# Fitting a minibinder to a Marinobacter glutaredoxin

A tryptophan on one of the target's helices is the landmark of this site on glutaredoxin from Marinobacter. The site also takes in phenylalanines near the N terminus and a more polar stretch of strands and loops.

The target sequence is: MLHVFKRLFGDSTDTTNSEDSGSVHQQGLTLYYTPTCPFCAKVQWALVKHDLDIDKKNLLTSSGARDELVRGGGKPTVPCLRIERNGEDHWLYESDDIVAYLQKEAQANPRHQS

The starting minibinder, 87 residues long, is: SLFRLVVFRRADEFERSLRALRERIRNSSVDDDLKEFIFYTIDEMEEYLEYLRRAAERGDAERVMLLMAELRAMYSFVEFLLENGQQ

Predicted structure:
Amino acid sequence: MLHVFKRLFGDSTDTTNSEDSGSVHQQGLTLYYTPTCPFCAKVQWALVKHDLDIDKKNLLTSSGARDELVRGGGKPTVPCLRIERNGEDHWLYESDDIVAYLQKEAQANPRHQS
Amino acid sequence: SLFRLVVFRRADEFERSLRALRERIRNSSVDDDLKEFIFYTIDEMEEYLEYLRRAAERGDAERVMLLMAELRAMYSFVEFLLENGQQ
């Protein structure tokens, strides 16, 4: 547990990387998760670090979320990022792949860059 | 029912603990991003308290036990982050 936590959050808690407190809700992204899953926590931490505001569905409390995940993504495991683009759904599993995707999203649509 | 009254009392006690926990975090030396992450988790625990009360009203003991276990795990996780995130 403790070593996994350090891998997820690292040693650095430097706040200078989050320069703008304003965030805009990102359309078409939904994170399926549970609050105490370490891999889910890694993804949620990435959302905070990149100042990304997306839809989230907690499998324990969001009615129908587990069924949606199984029908759309093919398996009930979390974390999973549902990506809705051009009328299509893509279901991305694996926390490292999700984090990499979110990092690219943040770089492509930075609130400070115009 | 007595079941509902016991669960509501526990929920009220837990809510008071969350208010105290928020103050501990505000006064801590953890960085602002980690505070934001922890506050999101505390907000979710408060939502769980609403679900807990609803389950108790229905007499759904299995759901009450599940939500209580999740609340305890979330609280422990926040304490872990606070303890290990201080400068």

Every structure and binding effect here is computed, so however believable it seems, it remains a prediction. Each mutant is compared with the parent, the best design up to that point. Residues belong to the binder unless marked as the target's.

## The binder's second and third helices

What happens with asparagine in place of Glu44, methionine in place of Phe77 and tryptophan in place of Phe80? Glu44, in helix 2, hydrogen bonds to target Tyr33 and Asn58, while the helix 3 phenylalanines touch target Ala41 and Phe5, respectively. The predicted loss is large, and the mutant cannot be placed reliably on the target. No single mutation can be blamed.

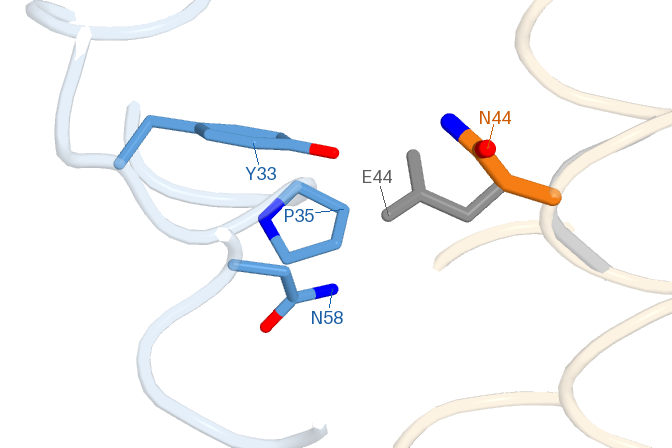
Asparagine (orange) in place of Glu44 (gray), overlaid on the parent's pose, with target Tyr33, Pro35 and Asn58 (blue). Each close-up shows one of several predicted models, with close polar atoms joined by dashes; only those that persist from model to model count as bonds in the text.

How does isoleucine in place of Ala69 fare? This helix 3 alanine has no lasting contact with the target. Predicted binding is much weaker. Isoleucine makes no steady contact either, so the contacts leave the result unexplained, though a branched side chain might disturb the binder's own packing.

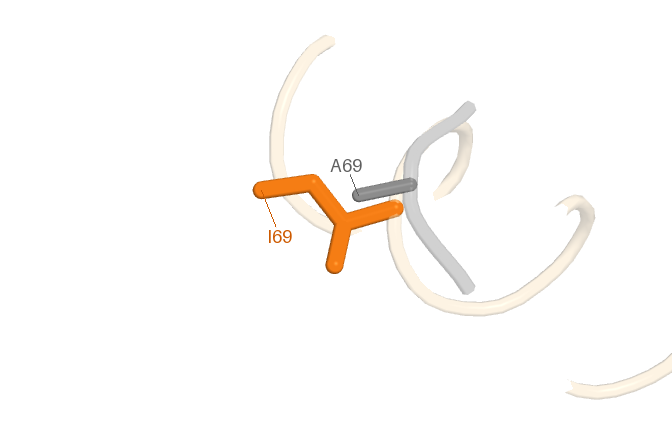
Isoleucine in place of Ala69, with no target residue near enough to draw.

What about serine in place of Phe37? From helix 2, this ring nestles among target Phe9, Ala41, Gln44, Trp45 and Val48. The modelled interface deteriorates sharply. No dependable binding arrangement emerges, probably because a small polar side chain cannot cover this largely hydrophobic patch.

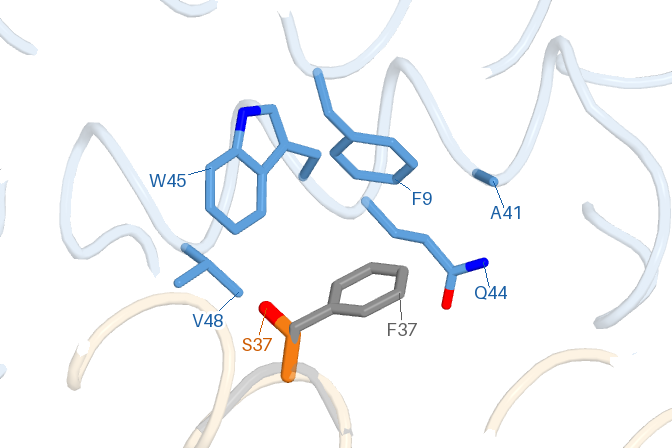
Serine in place of Phe37, overlaid on the parent's pose, with target Phe9, Ala41, Gln44, Trp45 and Val48.

What comes of glutamine in place of Asp31, phenylalanine in place of Asp32 and asparagine in place of Gln87? The aspartates lie where helix 2 begins and Gln87 ends the chain, all without steady target contacts. The combination is predicted to diminish binding. Gln31 meets target Thr13, while Phe32 and Asn87 only graze target Ser18 and Thr13, respectively. These peripheral contacts offer no clear reason for the loss.

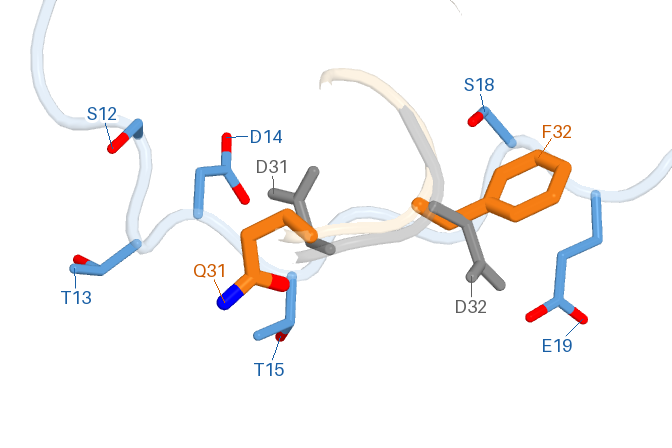
Glutamine in place of Asp31 and phenylalanine in place of Asp32, near target Thr13, Ser18 and their neighbours.

## Around target Tyr33, Asn58 and Thr61

What follows from glutamate in place of Asp31, aspartate in place of Tyr48 and isoleucine in place of Ala73? Tyr48, in helix 2, hydrogen bonds to target Asn58 and rests on target Thr61. Ala73, in helix 3, brushes target Thr36, and Asp31 has no regular partner. A large predicted loss results. The binder shifts, Ile73 presses on target Thr36, and Glu31 and Asp48 make only glancing contacts. Losing the tyrosine's reach is a plausible cause, though it is not isolated.

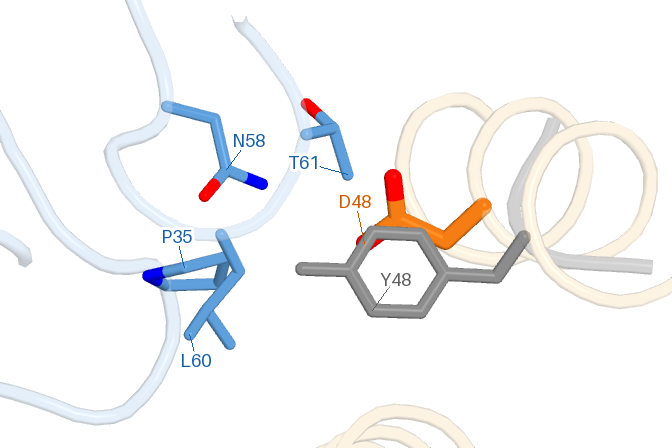
Aspartate in place of Tyr48, with target Pro35, Asn58, Leu60 and Thr61.

What does histidine in place of Tyr51 do? This helix 2 tyrosine leans on target Thr61. The mutation is predicted to boost binding greatly, and the mutant becomes the parent. Histidine keeps that contact, while Tyr48 gains target Pro35, Glu70 gains a hydrogen bond to target Thr36, and Asp33 loses one to target Ser18. The smaller ring may let nearby residues settle closer.

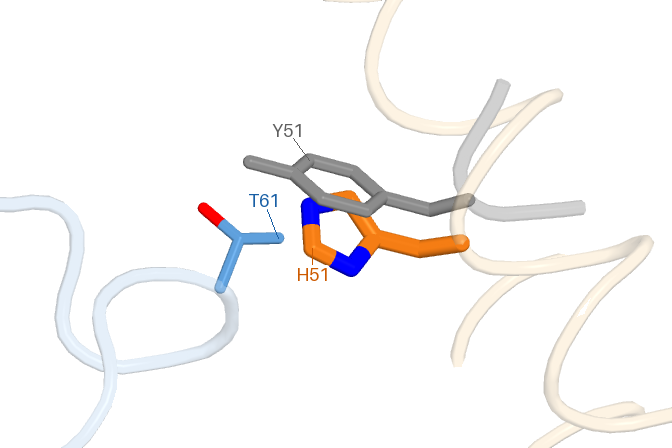
Histidine in place of Tyr51, beside target Thr61.

How about glutamate in place of Asp31, tryptophan in place of Tyr40 and tyrosine in place of Arg63? Asp31 has no steady contact, Tyr40 in helix 2 touches target Val48, and Arg63 in helix 3 hydrogen bonds to the backbone of target Leu60. The modelled interface improves, and all three mutations are carried forward. Glu31 reaches target Met1, Tyr63 preserves the backbone bond, and Trp40 spreads across target Tyr33, Pro35, Gln44 and Lys56. The broad indole may explain the gain, but its share cannot be separated.

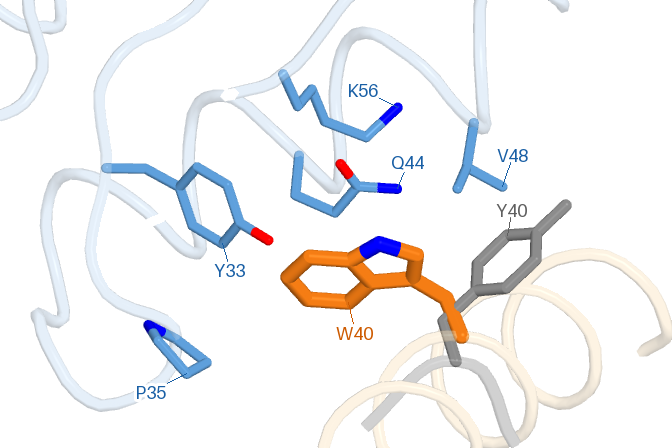
Tryptophan in place of Tyr40, with target Tyr33, Pro35, Gln44, Val48 and Lys56.

## Helix 3 and the target's hydrophobic patches

What is the effect of histidine in place of Glu31, isoleucine in place of Leu66 and lysine in place of Leu81? Glu31 touches target Met1, while in helix 3 Leu66 skims target Leu60 and Leu81 lies against target Phe5. Predicted binding is weaker. The binder moves, and none of the new residues holds a contact. A charged lysine may be a poor partner for the phenylalanine, although the other mutations could contribute.

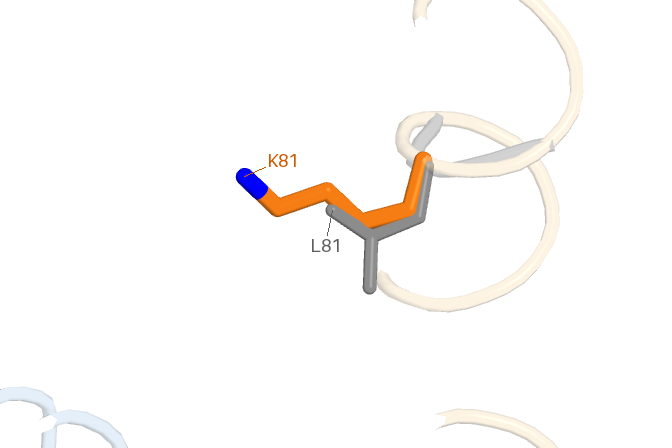
Lysine in place of Leu81, with the parent overlaid on the new pose and no target residue near enough to draw.

What happens with aspartate in place of Glu70? This helix 3 glutamate hydrogen bonds to target Thr36 and also touches target Leu60. Predicted binding is essentially unchanged, so the parent stays. The shorter acid still touches the threonine but loses the bond and the leucine. Tyr48, Tyr63 and Leu66 now meet target Leu60, which may compensate.

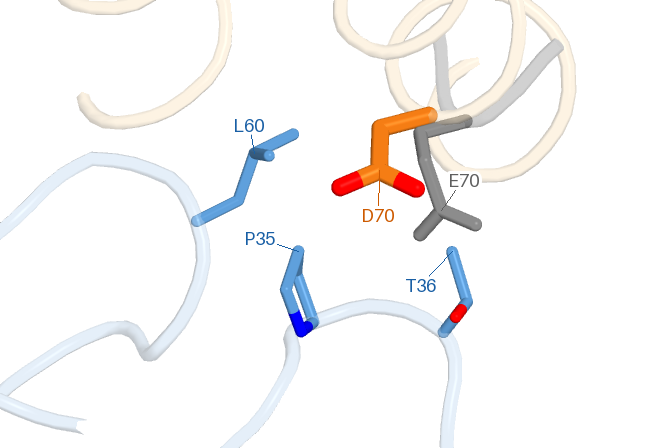
Aspartate in place of Glu70, with target Pro35, Thr36 and Leu60.

And valine in place of Phe37? In this parent the ring contacts target Phe5, Ala41, Gln44, Trp45 and Val48. The mutation is predicted to impair binding severely. Valine reaches only target Trp45. Together with the serine mutant, this suggests that the patch needs bulk as well as hydrophobicity.

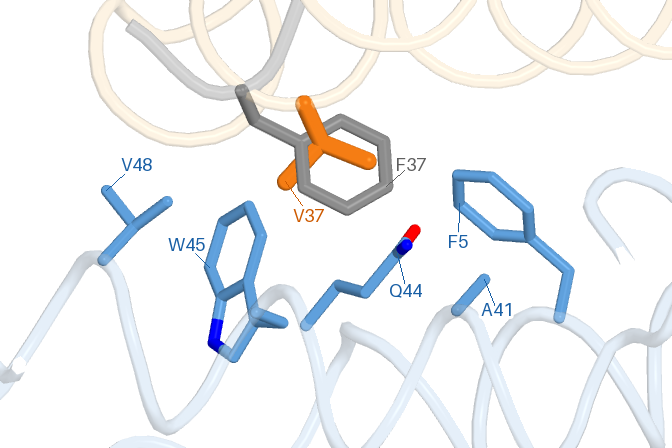
Valine in place of Phe37, with target Phe5, Ala41, Gln44, Trp45 and Val48.

## The target's loops and neighbouring strands

How does the design respond to glutamate in place of His51 and alanine in place of Gly85? His51 sits against target Thr61, and Gly85, late in helix 3, grazes target Met1. The modelled interface deteriorates greatly. Glu51 hardly reaches the threonine, and Ala85 has no lasting contact. A compact ring may suit position 51 better than a flexible acid, but the two mutations are not tested apart.

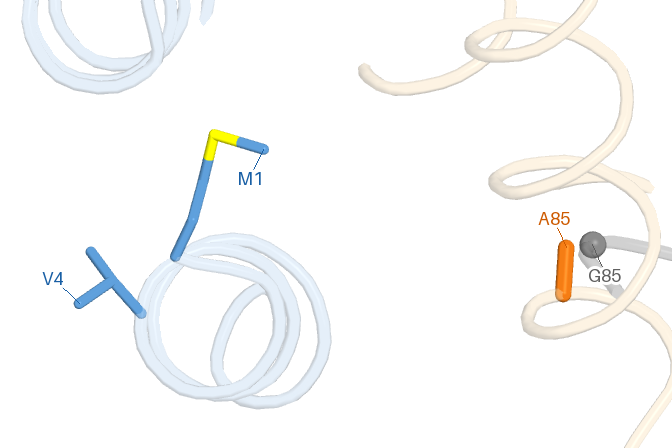
Alanine in place of Gly85, with target Met1 and Val4.

What comes of tyrosine in place of Thr41 and isoleucine in place of Ala73? Thr41, in helix 2, has no steady partner, and Ala73 just brushes target Thr36. There is a predicted gain, and both mutations pass into the parent. Tyr41 lies against target Pro35 and hydrogen bonds to its backbone, while Ile73 rests on target Thr36. Both larger side chains seem to fill space along this loop. Ile73 also appears in the earlier mutant lacking Tyr48, and now looks less likely to be the cause of that loss.

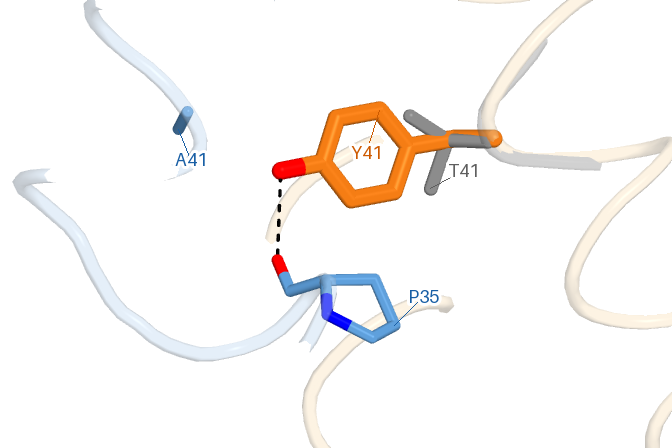
Tyrosine in place of Thr41, with target Pro35 and Ala41.

What about glutamate in place of Asp33, arginine in place of Glu44 and phenylalanine in place of Leu81? Asp33, in helix 2, forms a salt bridge with target Lys49, hydrogen bonds to target Ser18 and touches target Trp45 and Val48. Glu44 bonds to target Tyr33 and Asn58, and Leu81 touches target Phe5. Predicted binding holds about level, and the parent is retained. Glu33 keeps the salt bridge, Arg44 trades the hydrogen bonds for contact with target Pro35, and Phe81 meets target Leu8. The Glu44 bonds thus appear replaceable, at least in this combination.

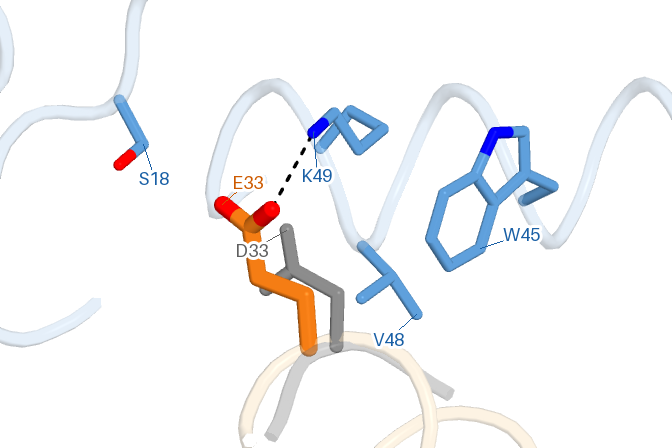
Glutamate in place of Asp33, with target Ser18, Trp45, Val48 and Lys49.

What does alanine in place of Leu67 do? This helix 3 leucine only skims target Thr61. Predicted binding is far weaker. Alanine has no steady contact, but so small a change at the interface hardly explains the result. The leucine may instead support the binder's fold.

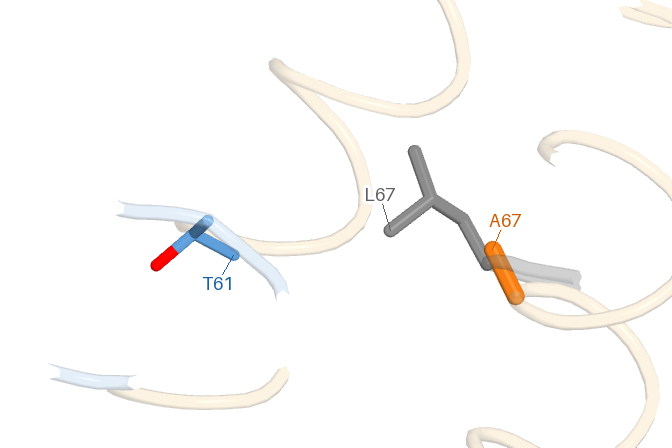
Alanine in place of Leu67, near target Thr61.

How do tyrosine in place of Glu44 and serine in place of Tyr48 fare? Both original residues hydrogen bond to target Asn58. Glu44 also bonds to target Tyr33, and Tyr48 lies against target Pro35 and Thr61. The pair is predicted to diminish binding sharply, and the mutant's placement becomes uncertain. Removing the ring at position 48 may be responsible, as may crowding at position 44.

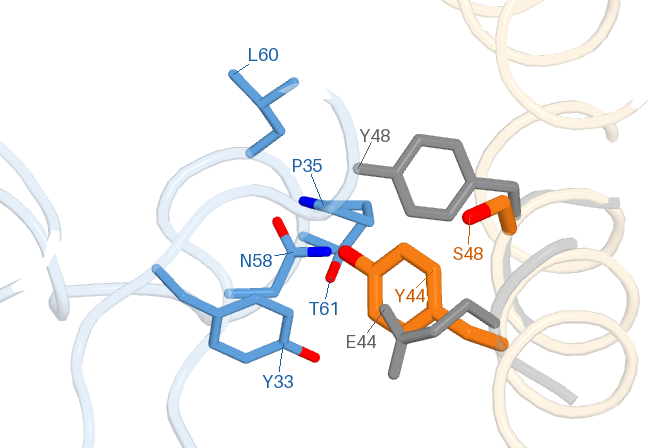
Tyrosine in place of Glu44 and serine in place of Tyr48, overlaid on the parent's pose, with target Tyr33, Pro35, Asn58, Leu60 and Thr61.

What if there is aspartate in place of both Glu44 and Tyr48? In the parent, these two span target Tyr33, Pro35, Asn58 and Thr61. The predicted loss is large. Asp44 keeps the bond to target Tyr33, but neither aspartate bonds to target Asn58, and Trp40 and Tyr41 lose target Pro35. The short acids probably lack reach. Every mutant without Tyr48 fares much worse, although none changes it alone.

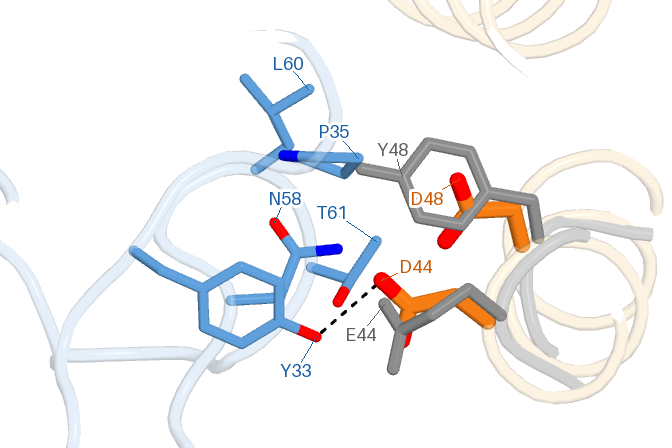
Aspartate in place of both Glu44 and Tyr48, with target Tyr33, Pro35, Asn58, Leu60 and Thr61.

## The whole interface

The best design overall carries Glu31, Trp40, Tyr41, His51, Tyr63 and Ile73, and its predicted binding is much stronger than that of the starting design.

Its sequence is: SLFRLVVFRRADEFERSLRALRERIRNSSVEDDLKEFIFWYIDEMEEYLEHLRRAAERGDAEYVMLLMAELRIMYSFVEFLLENGQQ

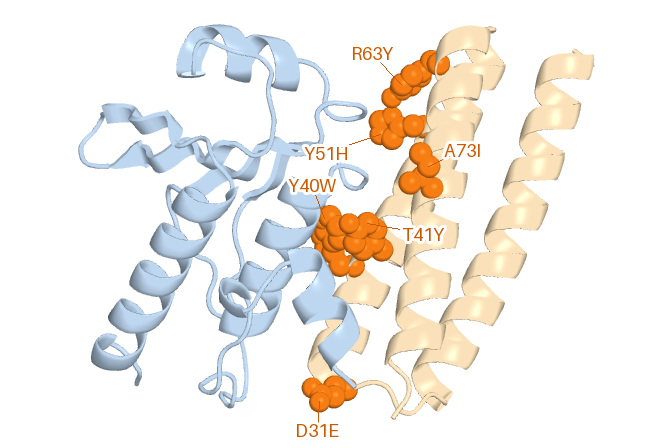
The whole complex, with the target pale blue, the binder pale orange and the side chains that differ from the start as orange spheres.

The predictions favor a row of rings along helix 2. The clearest evidence supports a bulky phenylalanine at position 37, against the patch around target Trp45, and histidine at 51, beside target Thr61. Combined mutations support tryptophan at 40 and tyrosines at 41 and 48 around target Pro35, with the tyrosines also supplying hydrogen bonds. On helix 3, they point to hydrophobic side chains at 73 and 81, facing target Thr36 and Phe5.

The acidic positions seem more forgiving. Either acid at 33 pairs with target Lys49, either serves at 70, and the hydrogen bonds of Glu44 can be given up in one combination. The predictions disfavor small side chains at 37 and 48, and possibly an acid at 51 or lysine at 81. They also favor keeping Leu67 and Ala69, even though neither has much contact with the target.